# A nanobody against a Terrabacteria methyltransferase

The target is a methyltransferase from the Terrabacteria group, or possibly one domain of it.

Target sequence: MNNKVCVDLIVPSVEERYNVFIPVNKKTIEIIFLLNKAINDMTDGNFLISEHLSLINADTGAIYNVDNTFLENKILNGTKLILL

Starting nanobody, numbered sequentially along the chain: QVQLQESGGGLVQAGGSLRLSCKASGIIISGYYMTWYRQAPGKERELVALITAKGSTMTVDSVKGRFTISRDNVQNTVYLEMNNLKPEDTAVYYCNAKKHGRPIDYWGQGTQVTVSS

A model of the two together, with the target as the first chain:
């Protein structure tokens, strides 16, 4: 079983989309923290670090439980996600 | 004092249309992403549509082609146009205003949409 998934990440605050590889066994809250830092770096600081973000399924609108891992949230390769 | 006030909900037959409005006071929405969420009885709240401060829109795939979000910054109001409504669209619809990096977003009290067959 692959330990990572490739997801399509939509970030409305900077109006960008990214393809990112995410370890499936980390809690979603940890992934959001890592995405915060990565996007801040990629935008040269234009994306401000925020403790108030959610991860949302772009197909269904479901808001993911941050205490679940990506595996427990059933996030698969090719899933479209919104970081908001 | 910030208020978001939804209106335009009601009872409609399947296949029908409704237009929801969310009038804001106490904030100027032009700097905010405005979002519609919905929550059906016994279900968790889900995103329906968003519009960024620059006017870019996104709808979740489950309502794509049927729902359209728009904003009128002069009237300080955001809209959700809902067409070809289905019973599964029955929910309380909430307006939300969020600015990136702010600890508090603002919520309306919701407006009921009921779609009968």
């Amino acid at each position: 079983m692959n330990n990572k998934v490739c997801v399509d990440l939509i970030v409305p605050s900077v109006e960008e989309r990214y393809n990112v590889f995410i370890p499936v066994n980390k809690k979603t809250i940890e992934i959001i923290f890592l995405l915060n830092k990565a996007i801040n770096d990629m935008t040269d600081g234009n994306f401000l670090i925020s403790e108030h973000l959610s991860l949302i399924n772009a197909d269904t609108g479901a808001i993911y439980n941050v205490d679940n891992t990506f595996l427990e949230n059933k996030i698969l390769n090719g899933t479209k996600l919104i970081l908001l | 004092q910030v208020q978001l006030q939804e209106s335009g909900g009601g009872l409609v037959q399947a296949g029908g249309s409704l237009r929801l409005s969310c009038k804001a006071s106490g904030i100027i929405i032009s700097g905010y992403y405005m979002t519609w969420y919905r929550q059906a009885p016994g279900k968790e709240r889900e995103l329906v549509a968003l519009i960024t401060a620059k006017g870019s829109t996104m709808t979740v795939d489950s309502v794509k082609g049927r729902f359209t979000i728009s904003r009128d910054n002069v009237q300080n109001t955001v809209y959700l146009e809902m067409n070809n409504l289905k019973p599964e669209d029955t929910a309380v619809y909430y307006c939300n205003a969020k600015k990136h990096g702010r600890p508090i977003d603002y919520w309306g009290q919701g407006t009921q949409v009921t779609v009968s067959s």

All structures and outcomes here are computational: a prediction, not an experiment, decides each comparison.

## The CDR loops around target Pro12, Ser13 and Glu15

Step 1 applies A53R/K54R/H100Q to the starting nanobody. In its CDR2, Ala53 has no stable partner and Lys54 rests against target Glu15. In CDR3, His100 touches target Ser13, Phe47 and Leu48, and hydrogen-bonds to the Leu48 backbone. The variant is a better predicted binder and becomes the running best. Arg54 and Gln100 keep the old contacts and Arg53 adds no lasting one, so the contacts do not explain the gain.

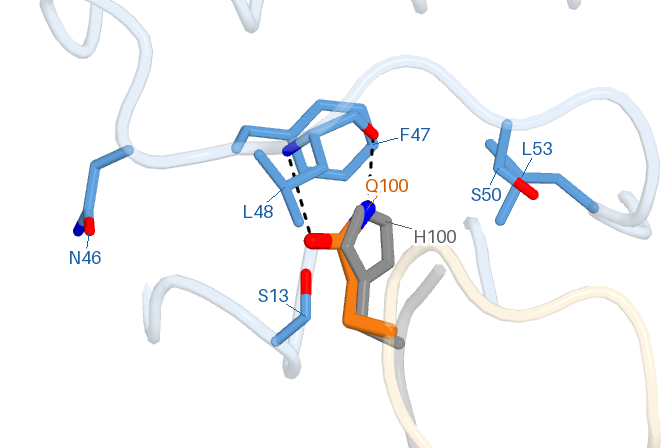
H100Q, with the old side chain gray, the new one orange, and target residues including Ser13, Phe47 and Leu48 blue. Each close-up shows one of several predicted models, with close polar atoms joined by dashes; some don't hold up in repeat predictions, and the text doesn't count them.

Step 2 makes the single CDR1 mutation Y33V, replacing a tyrosine that lies against target Ser13 and hydrogen-bonds to its backbone. It is predicted to boost binding and is carried forward. Valine gives up the hydrogen bond but touches target Pro12 and Leu84 as well as Ser13, while the backbone of binder Arg54 gains a bond to target Glu15. An aliphatic side chain probably suits this largely nonpolar patch better than a bulky phenol ring.

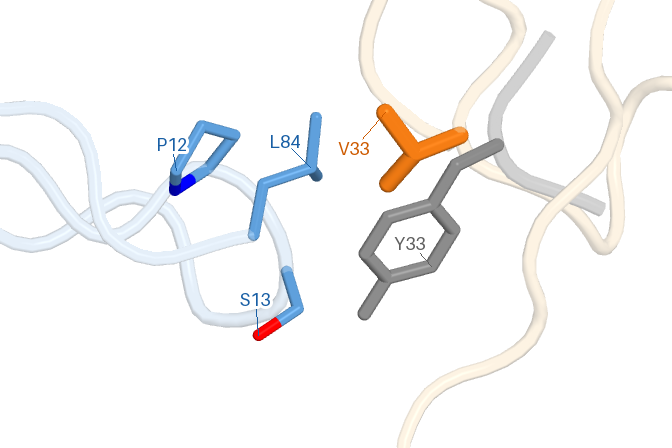
Y33V beside target Pro12, Ser13 and Leu84.

Step 3 combines T35A/T52N/R102K/P103H. Binder Thr52 sits against target Pro12 and hydrogen-bonds to target Glu15, whereas binder Thr35, Arg102 and Pro103 only graze target Leu84, Ser50 and His52, respectively. The result is a poorer predicted binder and is set aside. Asn52 bonds to the target's Pro12 backbone instead of Glu15, and binder Arg54 loses its backbone bond to Glu15. A new bond from His103 to target His52 may not repay these losses, though no mutation can be blamed alone.

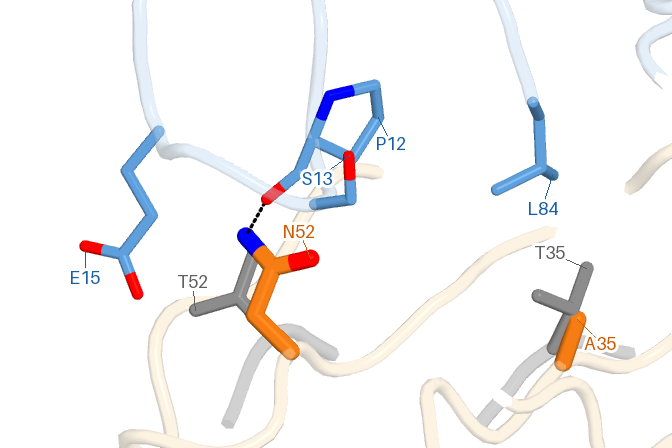
T52N and T35A with target Pro12, Ser13, Glu15 and Leu84.

## The nonpolar face around target Ile10, Ile82 and Leu84

Step 4 tries I28L/M58I/P103L. Binder Met58 covers target Ile10 and Ile82, binder Pro103 brushes target His52, and binder Ile28 has no regular partner. The set is predicted to be tolerated, leaving the running best unchanged. Ile58 covers the same two isoleucines, and Leu103 settles against target His52 without evident benefit.

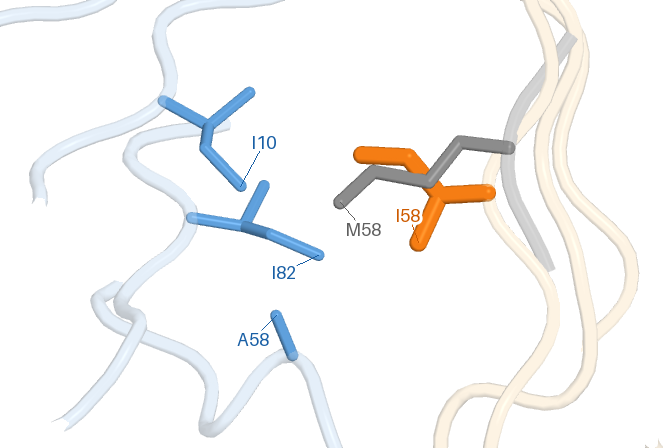
M58I facing target Ile10, Ala58 and Ile82.

Step 5 isolates M58I, again replacing the methionine over target Ile10 and Ile82. By the model, this variant is about as likely to bind, and methionine stays. Both contacts persist, suggesting that the patch accepts either a flexible or a branched hydrophobic side chain.

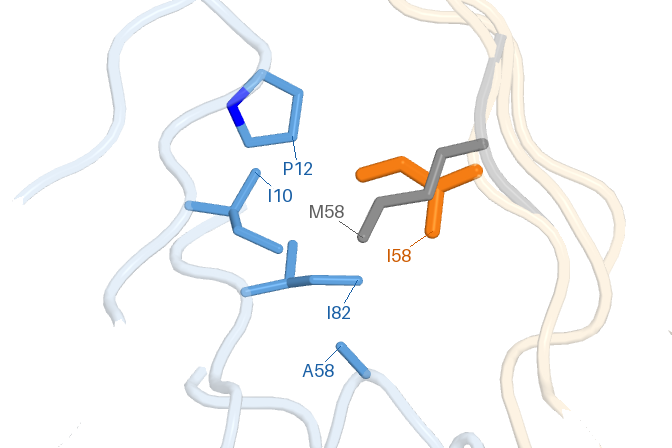
M58I among target Ile10, Pro12, Ala58 and Ile82.

Step 6 introduces V33L/L50S/P103R. Binder Val33 spans target Pro12, Ser13 and Leu84, binder Leu50 leans on the same proline, and binder Pro103 skims target His52. The combination is predicted to be strongly damaging and is dropped. Leu33 retains only target Leu84 and Ser50 hardly reaches the surface, although Arg103 forms a salt bridge with target Glu51. Loss of the hydrophobic cover over target Pro12 is a plausible cause.

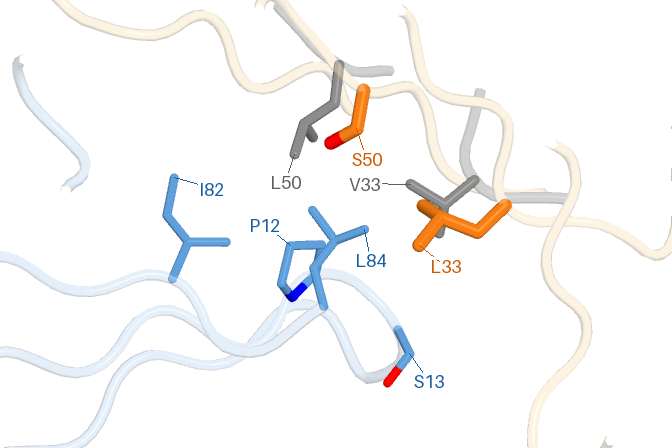
V33L and L50S with target Pro12, Ser13, Ile82 and Leu84.

## The target's Leu48 loop and the CDR1 and CDR2 contacts

Step 7 is the reversion Q100H, at a glutamine that touches target Ser13, Phe47 and Leu48 and bonds to the Leu48 backbone. It is predicted to be tolerated, and glutamine remains. Histidine keeps the hydrogen bond and trades target Ser13 for Leu53. Either polar side chain seems adequate, which makes H100Q a doubtful sole explanation for step 1.

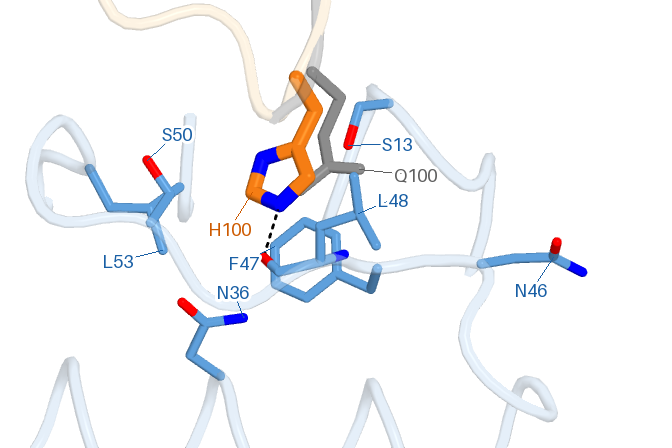
Q100H near target Ser13, Phe47, Leu48 and Leu53.

Step 8 makes G31N at a CDR1 glycine with no lasting target contact. The variant is neither a better nor a poorer predicted binder and is not kept. Asparagine finds no partner either, probably because the position lies outside the interface.

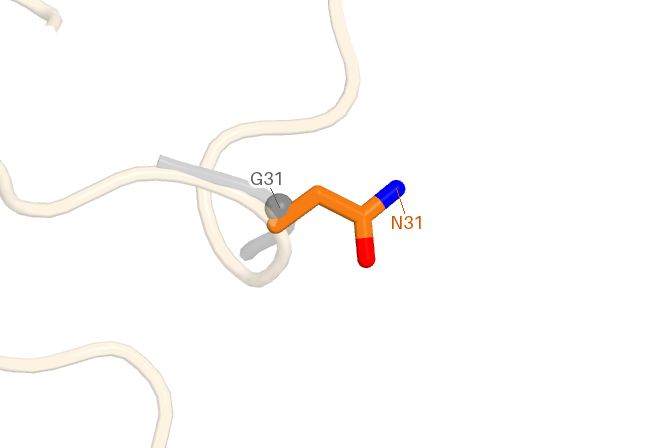
G31N, with no target residue near enough to draw.

Step 9 tests V33L/T35I/R54Y. Binder Val33 sits on target Pro12, Ser13 and Leu84, and binder Thr35 grazes that leucine. Binder Arg54 holds target Glu15 through a salt bridge and a backbone hydrogen bond. The mutations are predicted to be tolerated together but are not adopted. Tyr54 still touches the glutamate, without either bond, and Leu33 and Ile35 make only faint contacts. New contacts elsewhere may compensate, including binder Leu50 with target Leu84 and a salt bridge from binder Asp61 to target Lys80.

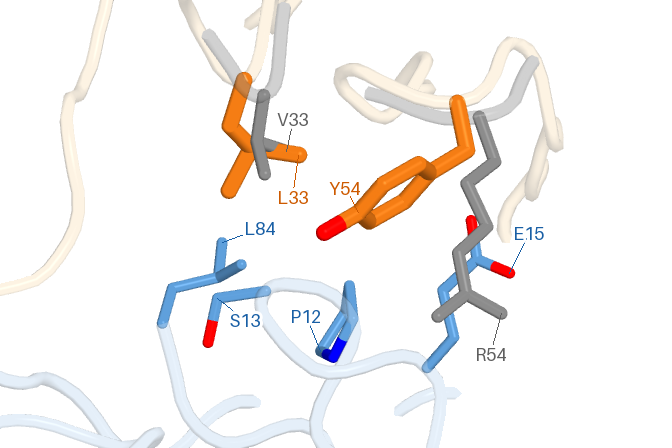
V33L and R54Y with target Pro12, Ser13, Glu15 and Leu84.

Step 10 brings V33M/R53Y/R54A, replacing the same valine, the arginine paired with target Glu15, and binder Arg53, which lightly touches target Ser13 and Glu15. The model finds the variant about equally likely to bind, so the running best stands. Met33 keeps the valine's partners, Tyr53 rests on target Ser13, and Ala54 scarcely reaches the glutamate. The side gains of step 9 recur, and the salt bridge at binder position 54 again appears dispensable.

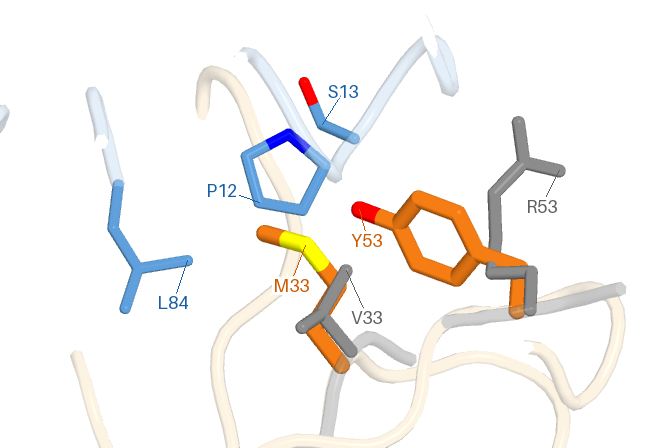
V33M and R53Y beside target Pro12, Ser13 and Leu84.

Step 11 combines T52R/Q100E/G101K/R102L. Binder Thr52 and Gln100 hydrogen-bond to target Glu15 and Leu48, respectively. Binder Gly101 skims target Leu48 and Ser50, and binder Arg102 skims that serine. The set is predicted to diminish binding sharply and is discarded. Arg52 loses the bond to the glutamate, and Glu100 is left with only a backbone-to-backbone bond to target Leu48, while Lys101 bonds to target Asn46. Disturbing both polar anchors probably outweighs that addition. Unlike glutamine, a charged glutamate side chain cannot donate a hydrogen bond.

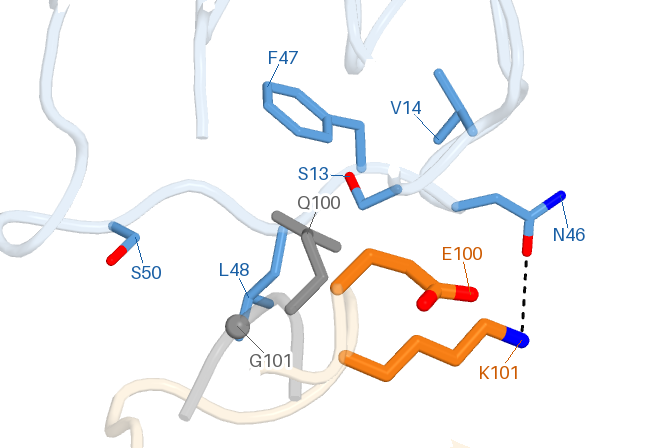
Q100E and G101K near target Ser13, Asn46, Phe47 and Leu48.

Step 12 takes R102L alone, at the arginine that grazes target Ser50. It is predicted to be tolerated and leaves the running best in place. Leucine makes only glancing contact with target Ser50 and His52, so this mutation by itself is unlikely to explain step 11.

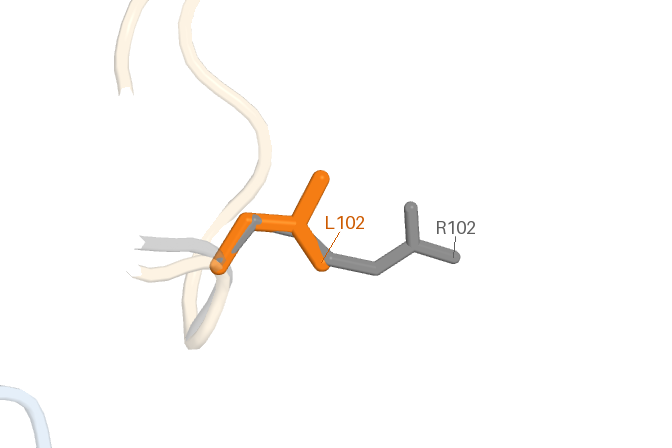
R102L, with no target residue close enough to be shown.

## The Pro12 patch and the CDR3 rim

Step 13 applies L50G/G101D/R102S/P103K. Binder Leu50 rests on target Pro12, while the CDR3 residues lie loosely along target Leu48, Ser50 and His52. This is a far poorer predicted binder and is rejected. Asp101 and Lys103 meet target Leu48 and His52, respectively, but Gly50 has no side chain to reach the proline, and binder Met58 shifts from target Ile10 to Pro12. As in step 6, removing the leucine may leave a gap in the hydrophobic packing.

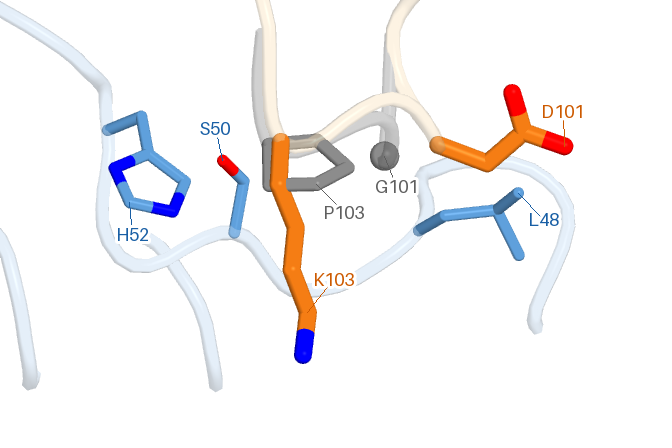
G101D and P103K along target Leu48, Ser50 and His52.

Step 14 tries V33K/T52R/S56G. Binder Val33 occupies the patch formed by target Pro12, Ser13 and Leu84, and binder Thr52 and Ser56 both hydrogen-bond to target Glu15. By the model, the variant is much less likely to bind, and it is not retained. Its placement on the target is too uncertain to assign contacts. A charge on a nonpolar patch and the loss of both hydroxyls are possible causes.

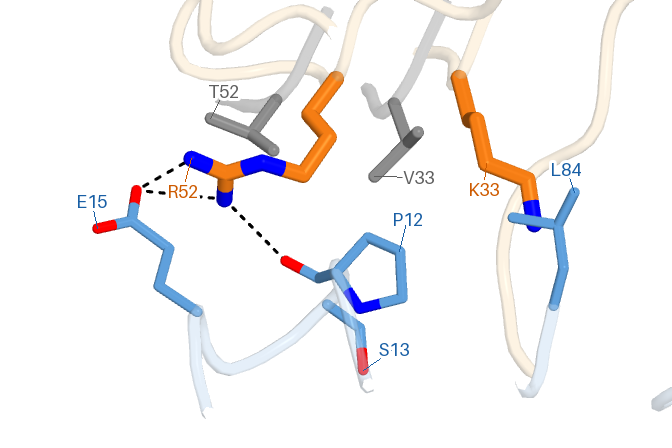
T52R and V33K with target Pro12, Ser13, Glu15 and Leu84.

Step 15 makes S30R at a CDR1 serine without a regular target partner. The mutation is predicted to be tolerated and is not carried forward. Arginine also stays unengaged, which probably explains why its charge matters little.

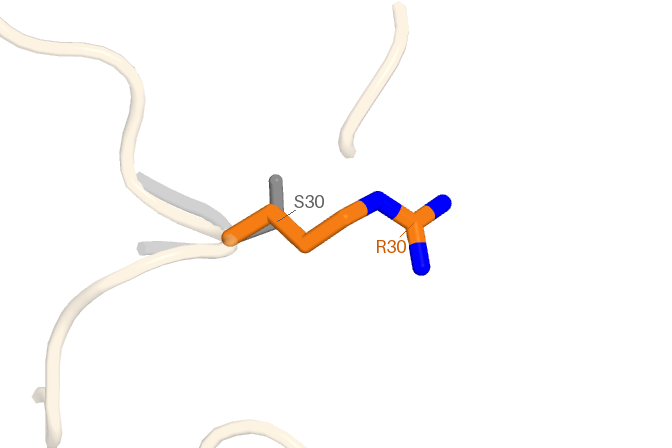
S30R, with no target residue within drawing distance.

Step 16 joins M58I/Q100H/P103L. The binder's methionine covers target Ile10 and Ile82, its glutamine bonds to target Leu48, and its proline brushes target His52. The variant is a comparable predicted binder, and the running best holds. Ile58 keeps its partners, Leu103 remains peripheral, and His100 touches target Ser13, Phe47 and Leu53 without the Leu48 bond. New hydrogen bonds from binder Arg53 and Lys98 to target Glu15 and Leu84 may offset that loss.

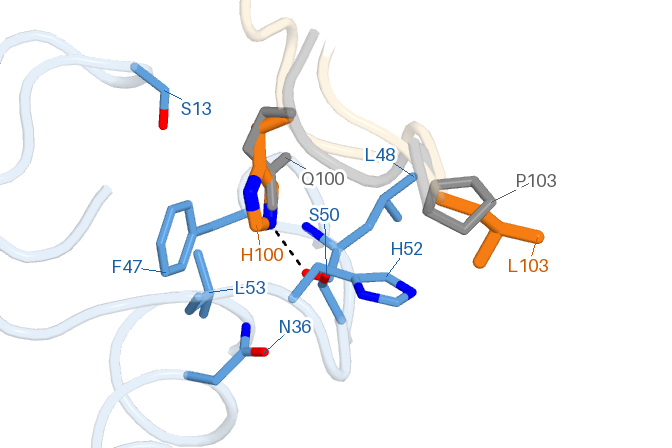
Q100H and P103L near target Phe47, Leu48, His52 and Leu53.

Step 17 introduces V33I/T35R/L50T/P103L. Binder Val33 and Leu50 share target Pro12, while binder Thr35 and Pro103 lightly touch target Leu84 and His52. The set is predicted to be severely damaging and is dropped. No reliable complex emerges, so the new contacts are unknown. Shortening the leucine and placing a large charged residue near target Leu84 could both disrupt the nonpolar patch.

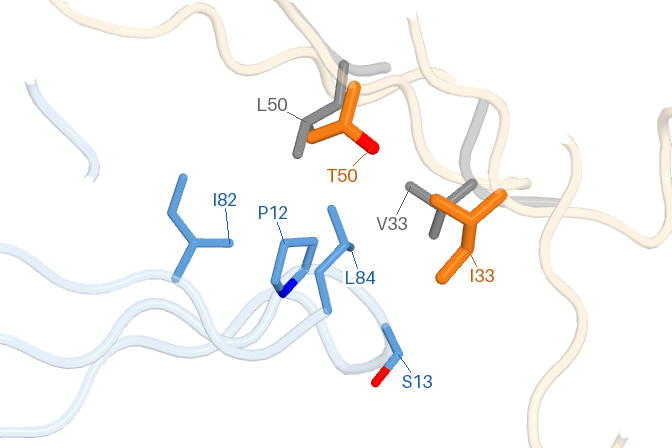
V33I and L50T with target Pro12, Ser13, Ile82 and Leu84.

Step 18 alters CDR3 with G101R/R102L/P103L/I104L. The first three positions only skim target Leu48, Ser50 and His52, and binder Ile104 has no stable partner. The combination is predicted to be advantageous and becomes the running best. Arg101 now lies against target Asn46 and Leu103 against target Leu48, while Leu102 grazes that leucine and Leu104 stays free. Binder Gln100 leaves target Ser13 and gains a bond to target Ser50. A closer fit along this loop may explain the gain. R102L alone and P103L in steps 4 and 16 bring no improvement, so credit stays with the combination.

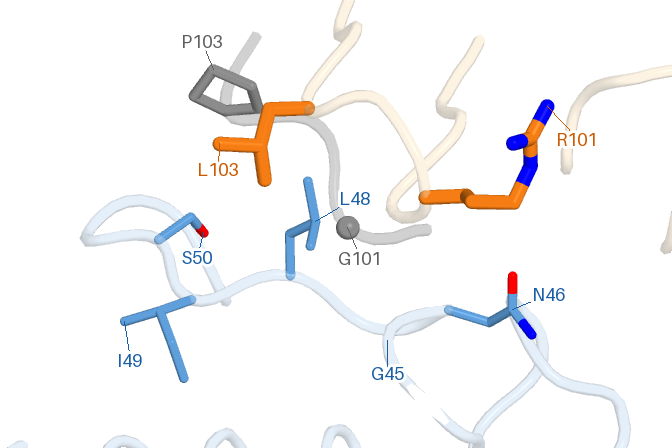
G101R and P103L near target Asn46, Leu48 and Ser50, with the old binder laid onto the new pose.

## The whole interface

The step 18 design is the overall best and a far better predicted binder than the start. It carries Y33V/A53R/K54R/H100Q/G101R/R102L/P103L/I104L.

Final sequence: QVQLQESGGGLVQAGGSLRLSCKASGIIISGYVMTWYRQAPGKERELVALITRRGSTMTVDSVKGRFTISRDNVQNTVYLEMNNLKPEDTAVYYCNAKKQRLLLDYWGQGTQVTVSS

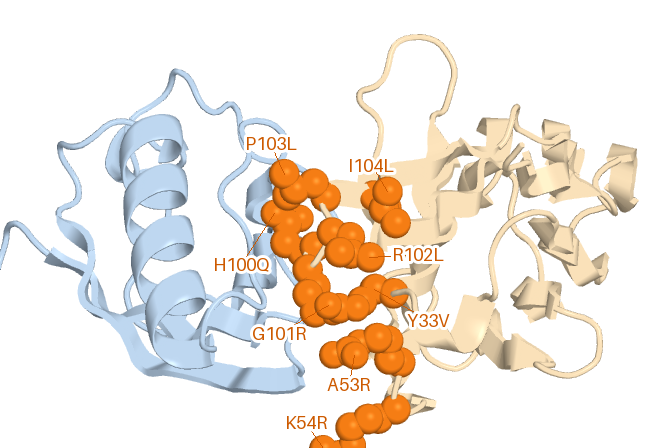
The final complex, with the target pale blue, the binder pale orange, and side chains that differ from the start as orange spheres.

The predictions favor hydrophobic cover over target Pro12, Leu84, Ile10 and Ile82. At binder position 33, valine is preferred to tyrosine, with leucine and methionine tolerated in some combinations. Position 58 takes methionine or isoleucine. Leu50 is best kept: every variant with a smaller or polar residue there fares far worse, although each carries other mutations.

Among the binder's polar contacts, the predictions favor Thr52 beside target Glu15, and glutamine or histidine at position 100 against the target's Leu48 backbone. The preferred CDR3 also puts Arg101 on target Asn46 and Leu103 on target Leu48. Binder positions 30, 31, 53, 54 and 102 are more permissive. Binder Tyr37, Leu47, Val60, Asp61 and Lys98 contact the target too, but their preferences are untested.

The changes to avoid, judging from combinations predicted to diminish binding, are a shortened side chain at binder position 50, asparagine or arginine at 52, positive charge at 33 or 35, and glutamate at 100.